User: The target is an antitoxin from Pseudomonas, possibly a single domain of it.

Target sequence: MNSPLFSSVVAYAQQCERQLAEILHLRPNLDRKQVSAWVDEQSHARADSDPLQLLRLINAKVRSGKRLPWE

Starting nanobody, numbered sequentially along the chain: QVQLVESGGGSVQAGGSLRLSCAASGYLFLLYAKGWFRQAPGKEREGVAALSLVLGKIYYADSVKGRFTVSLDNAKNTVYLQMNSLKPEDTALYYCAAAFLDSGGVLRPGSYDYWGQGTQVTVSA

The predicted pose of the binder on its target:
Amino acid sequence: MNSPLFSSVVAYAQQCERQLAEILHLRPNLDRKQVSAWVDEQSHARADSDPLQLLRLINAKVRSGKRLPWE
Amino acid sequence: QVQLVESGGGSVQAGGSLRLSCAASGYLFLLYAKGWFRQAPGKEREGVAALSLVLGKIYYADSVKGRFTVSLDNAKNTVYLQMNSLKPEDTALYYCAAAFLDSGGVLRPGSYDYWGQGTQVTVSA
Repeated sequence: MNSPLFSSVVAYAQQCERQLAEILHLRPNLDRKQVSAWVDEQSHARADSDPLQLLRLINAKVRSGKRLPWE
Repeated sequence: QVQLVESGGGSVQAGGSLRLSCAASGYLFLLYAKGWFRQAPGKEREGVAALSLVLGKIYYADSVKGRFTVSLDNAKNTVYLQMNSLKPEDTALYYCAAAFLDSGGVLRPGSYDYWGQGTQVTVSA
């Protein structure tokens, strides 16, 4: 692989994907693009945003049956 | 939201080389799966090469293996396609595509959500 991808970046991306997969499994009518757009916007709004923690927040809301931040 | 802009297309003679660039906007581009696709007149869009973040691997269509190479410059939010030993059958409009974390069908166009406008590559005999 001739890209500067590091194993820690891949591991981080896999953690994010696991969260997203669970969110979509629990709420299959959600659009992946809605989730990605919200995470992207939060990253613009706050320099210290952590995409993994944002996905965990969404997962927690889905698991508890609460409204998502954009609803 | 990711916006993608391809560049580097042009005309070359068979055996020549070109390097395509795909510049992305968006703070999370590192977290997107990235793919290169092409479409020749009268043909369906086909996958050329893709980077899967979940698998940590780069995939190539059989027709381009050993000739094309994908690389990434995270600092510039840019993915590259180095095309060597070009053939007339490589003539096509080349597209860059991205999907948030998704690497399922890495060479399937339907697996990608964001698309550039394309850059033309023409290879003459």

Advisor: All binding outcomes here are predicted from models of the binder–target complex, with neither structures nor outcomes measured.

User: What does D to G at binder position 113 do?

Advisor: Predicted binding is essentially unchanged, so the parent sequence stays. In CDR3, D113 rests against target K33, whereas glycine makes no lasting contact. Binder L31 also leaves target P51, but new backbone hydrogen bonds, from binder Q1 to target H44 and binder G110 to target K33, may compensate.

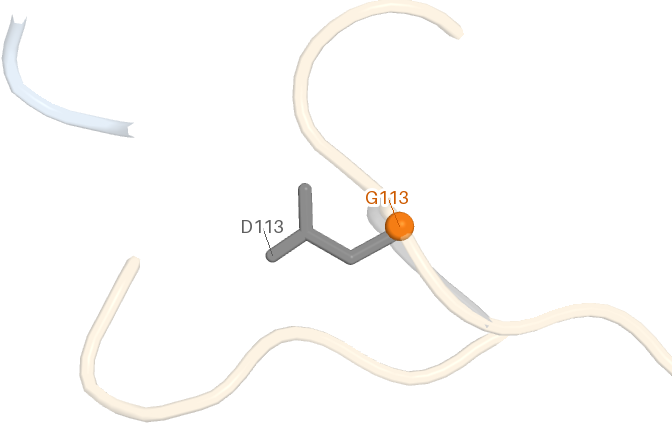
D to G at position 113, with the old binder overlaid on the new pose and no target residue near enough to draw; close-ups show old side chains in gray, new ones in orange and target residues in blue. The close-ups each come from a single predicted structure, whose polar contacts are dashed; the text goes by what most predictions agree on, which may be fewer bonds.

User: And L to T at position 28?

Advisor: This edit is predicted to improve binding and enters the parent sequence. The CDR1 leucine lies against target P51, while threonine hydrogen-bonds to target D40 through both side chain and backbone. Binder Y27 also engages D40, and binder L53 meets target A13. A small polar group probably helps anchor the loop at this acidic spot.

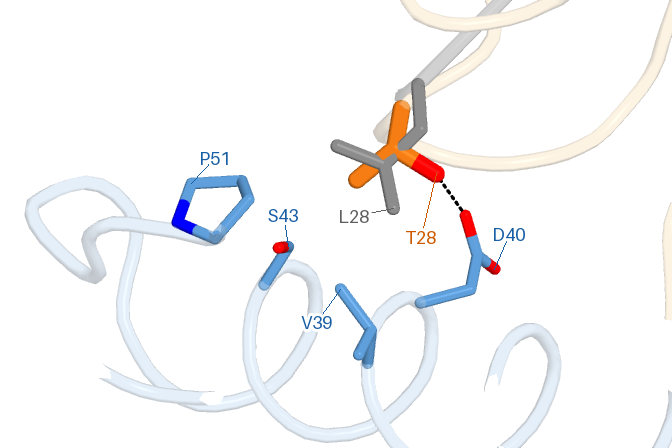
L to T at position 28, with target V39, D40, S43 and P51.

User: What about D to R at position 102?

Advisor: It is predicted to improve binding greatly, and the mutant becomes the parent sequence. In CDR3, D102 sits against target E17, acid beside acid. With arginine there, binder S103 hydrogen-bonds to E17. R102 has a like-charged neighbor of its own, target R32, so the gain probably reflects relief near E17 more than a need for positive charge.

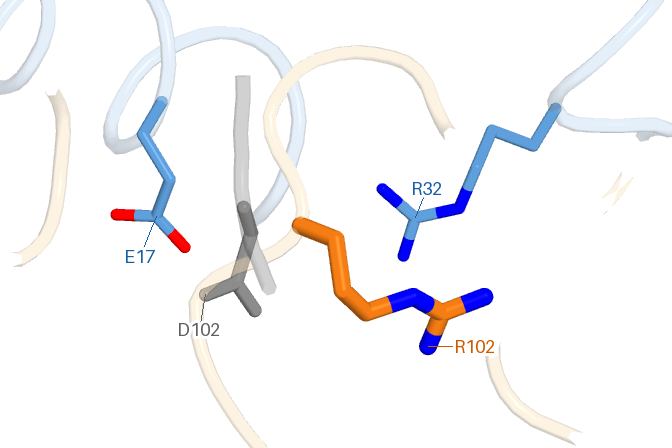
D to R at position 102, with target E17 and R32.

User: How does D to E at position 113 fare?

Advisor: Binding is predicted to stay about level, and the edit is not kept. The longer acid retains the contact with target K33 and adds a salt bridge to target R32, apparently for little net benefit.

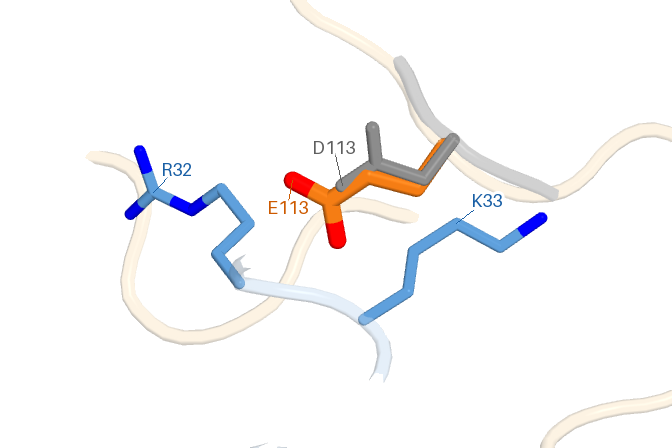
D to E at position 113, with target R32 and K33.

User: And V to I at position 54?

Advisor: This is predicted to impair binding, so valine stays. Both residues sit in CDR2 against target A13 and E17, with a backbone hydrogen bond to target Q14. Binder S103 loses some contact with E17, while binder Y114 gains a hydrogen bond to target S36. The extra bulk may crowd the site, but the contacts offer no clear explanation.

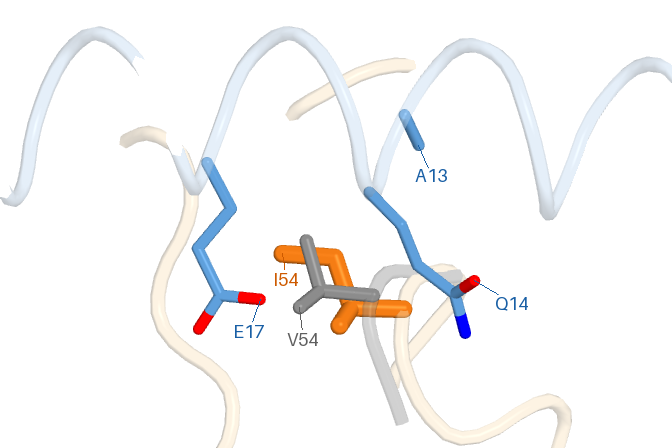
V to I at position 54, with target A13, Q14 and E17.

User: What happens with Y to G at position 27 plus L to F at position 31?

Advisor: Together they are predicted to impair binding severely, and neither is kept. Binder Y27 lies along target D40, S43 and H44, hydrogen-bonding to D40 and H44, and glycine loses all of this. F31 keeps leucine's contacts with target Y12, A13 and P51 but misses C16. Losing the tyrosine is a plausible cause, though the two edits cannot be separated.

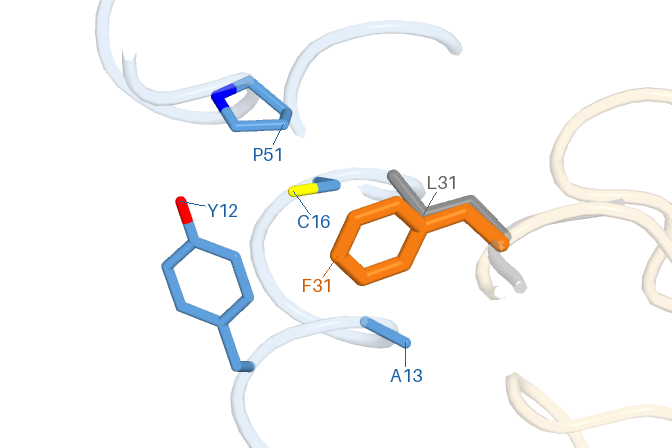
L to F at position 31, with target Y12, A13, C16 and P51.

User: And Y to E at position 32?

Advisor: The mutant is predicted to impair binding sharply and is set aside. This CDR1 tyrosine only grazes target S36, yet with glutamate the binder has no reliable modeled placement. The ring may support the loop, or an acid may be unwelcome near target D40.

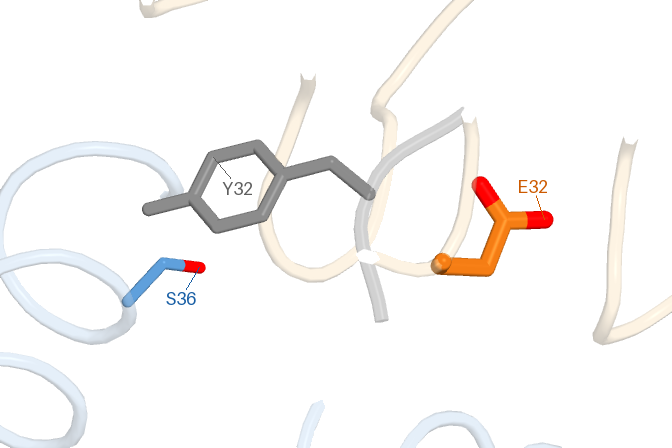
Y to E at position 32, with target S36.

User: What does G to L at position 26 do?

Advisor: Leucine is predicted to improve binding and joins the parent sequence. The CDR1 glycine hardly reaches target D40, whereas leucine rests against it. Since leucine cannot pair with that charge, any benefit may come from added surface contact or a better-positioned loop.

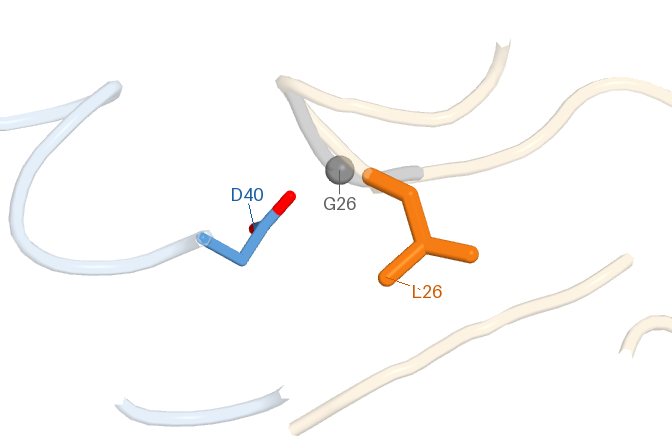
G to L at position 26, with target D40.

User: What about F to R at position 100 with R to Y at position 102?

Advisor: The pair is predicted to impair binding heavily, so the parent sequence stands. Binder F100 nestles among target L20, S36, V39 and L55, and its backbone hydrogen-bonds to target R32, which also lies near binder R102. The mutant has no dependable pose. A charge in that largely hydrophobic site is a likely problem, but the tyrosine could contribute too.

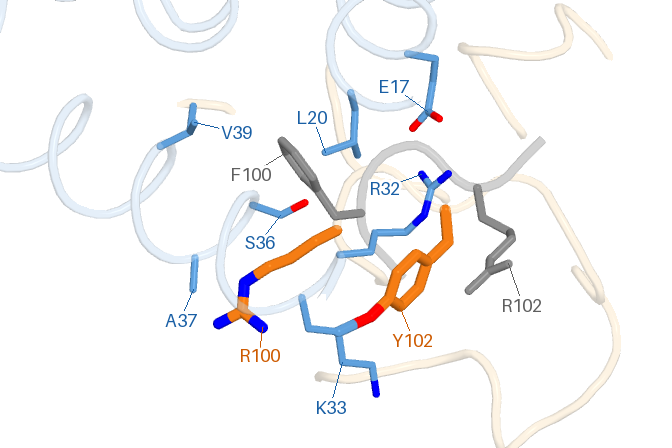
F to R at position 100 and R to Y at position 102, with target E17, L20, R32, K33, S36, A37 and V39.

User: And T to N at position 28 with R to E at position 102?

Advisor: These edits are predicted to improve binding, and both carry forward. Asparagine keeps threonine's hydrogen bonds to target D40 and adds one to target S43. At 102, a like-charge encounter with target R32 becomes a salt bridge, perhaps because glutamate reaches farther than the original aspartate. Binder Y32 also hydrogen-bonds to D40, and binder F100 and S111 gain contacts with R32. Neither edit can be credited alone.

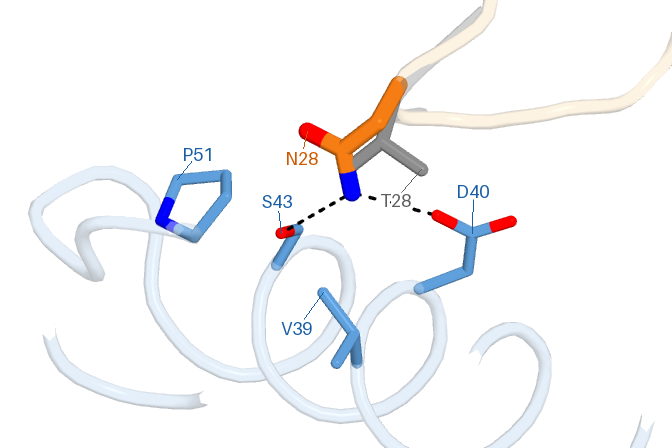
T to N at position 28, with target V39, D40, S43 and P51.

User: How about G to E at position 56 with E to D at position 102?

Advisor: This combination is predicted to impair binding markedly and is dropped. In CDR2, G56 just brushes target V10, while E56 contacts it and hydrogen-bonds to target Q14. The shorter D102 pairs with target K33 instead of R32. The binder shifts, and its Y27 leaves target D40, S43 and H44, which may outweigh the new contacts. Either edit could be responsible.

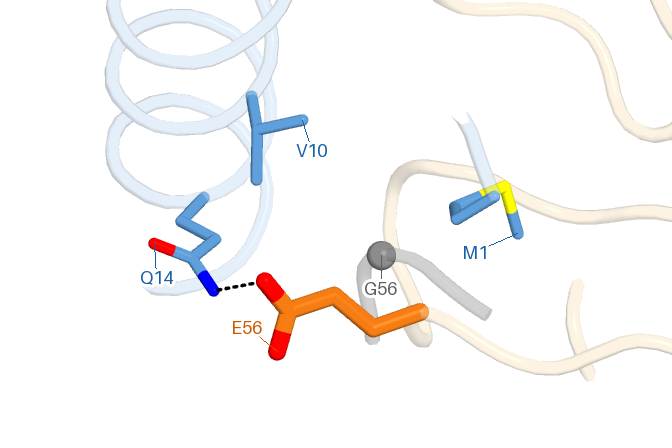
G to E at position 56, with target M1, V10 and Q14.

User: And L to P at position 26?

Advisor: Proline is predicted to impair binding greatly, so leucine remains. L26 only skims target D40 in the current parent sequence, and proline has no stable contact. The pose moves, binder Y27 loses contact with target D40 and S43, and binder N28 loses its backbone bond to D40. Proline's rigid backbone may distort CDR1.

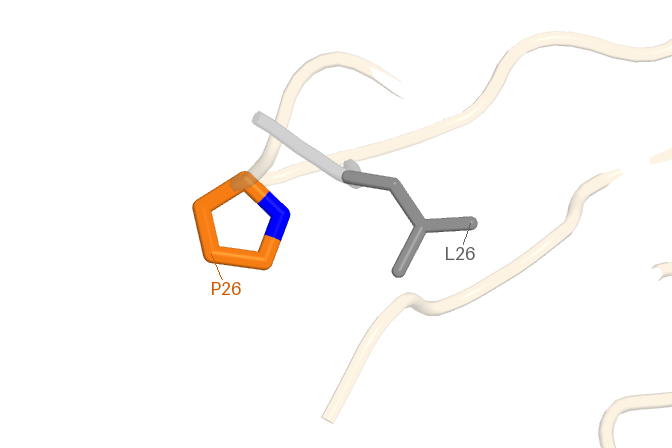
L to P at position 26, with the old binder overlaid on the new pose and no target residue near enough to draw.

User: What does Y to D at position 32 do?

Advisor: It is predicted to impair binding severely and is not adopted. Binder Y32 now hydrogen-bonds to target D40, and with aspartate the model settles on no convincing pose. As with glutamate, an acid replaces the ring and its hydroxyl donor, and probably repels D40.

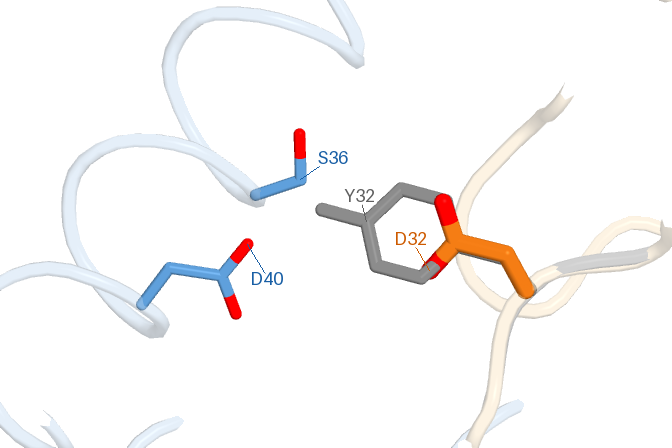
Y to D at position 32, overlaid on the parent's pose, with target S36 and D40.

User: And Y to S at position 114?

Advisor: Serine is predicted to impair binding, so tyrosine stays. This CDR3 ring lies against target K33, a contact the small serine does not maintain. Binder N28 also loses its bonds to target D40, and binder F100 its side-chain contact with target R32, suggesting that Y114 helps seat the wider interface.

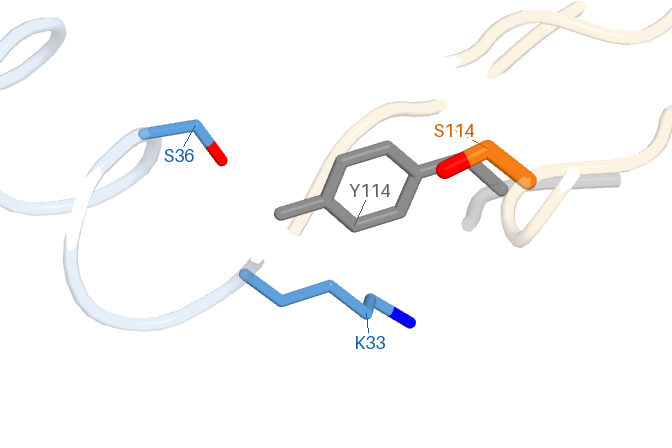
Y to S at position 114, with target K33 and S36.

User: What about F to M at position 100?

Advisor: This edit is predicted to impair binding by a wide margin and is discarded. Phenylalanine fits against target L20, R32 and S36, whereas the methionine mutant cannot be placed with confidence. Hydrophobicity alone seems insufficient, and the site may need a broad, rigid ring.

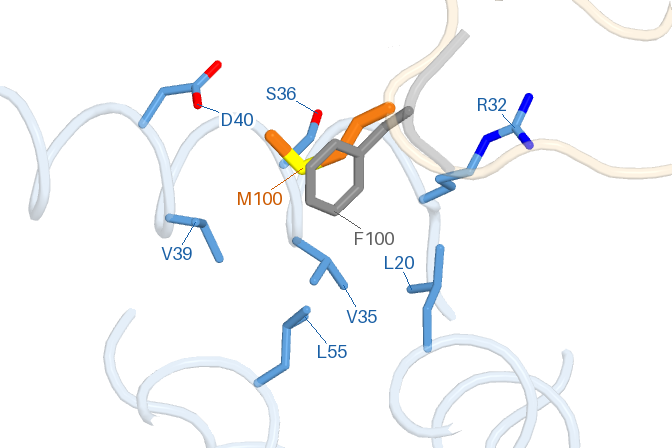
F to M at position 100, overlaid on the parent's pose, with target L20, R32, V35, S36, V39, D40 and L55.

User: And L to I at position 26?

Advisor: Isoleucine is predicted to impair binding strongly, leaving the parent sequence unchanged. It grazes target H44 where leucine grazes D40. As with proline, the binder shifts, its Y27 slips off target D40 and S43, and its N28 loses the backbone bond to D40. Branching close to the backbone may disturb the loop.

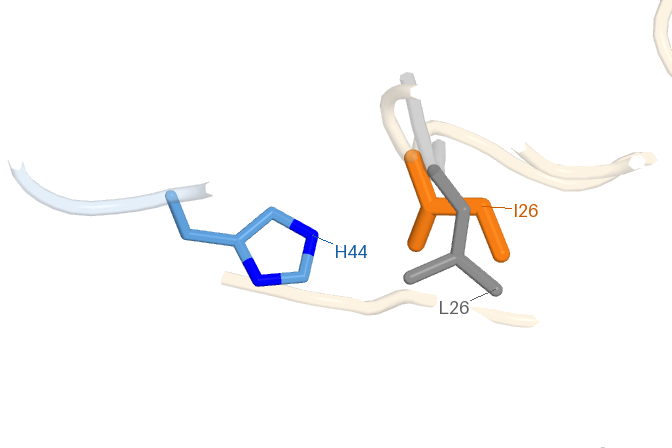
L to I at position 26, with the old binder overlaid on the new pose and target H44 drawn.

User: Which design comes out best, and what does this target want?

Advisor: The best design carries G to L at position 26, L to N at position 28 and D to E at position 102. It is predicted to improve binding greatly over the start, with a confidently modeled interface.

Final sequence: QVQLVESGGGSVQAGGSLRLSCAASLYNFLLYAKGWFRQAPGKEREGVAALSLVLGKIYYADSVKGRFTVSLDNAKNTVYLQMNSLKPEDTALYYCAAAFLESGGVLRPGSYDYWGQGTQVTVSA

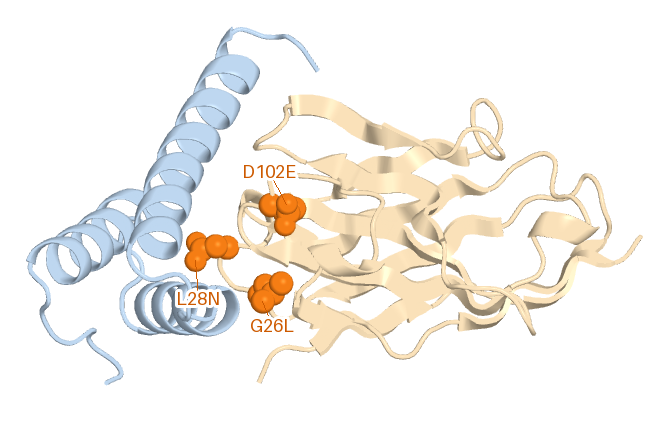
The final complex, with the target in pale blue, the binder in pale orange and side chains that differ from the start as orange spheres.

On this helical surface, the predictions favor hydrogen-bond donors around target D40, S43 and H44, supplied by binder Y27, N28 and Y32, with leucine at 26 apparently positioning the loop. They favor hydrophobic contact from binder L31 at target Y12, A13 and P51, a compact valine at binder 54, and an aromatic ring at binder 100 against target L20, R32 and S36. Binder E102 pairs with target R32, S103 hydrogen-bonds to target E17, and Y114 covers target K33, while binder position 113 tolerates either acid or glycine.

In the binder, the predictions argue against acids at 32, proline or isoleucine at 26, isoleucine at 54, aspartate at 102, and giving up the rings at 100 or 114.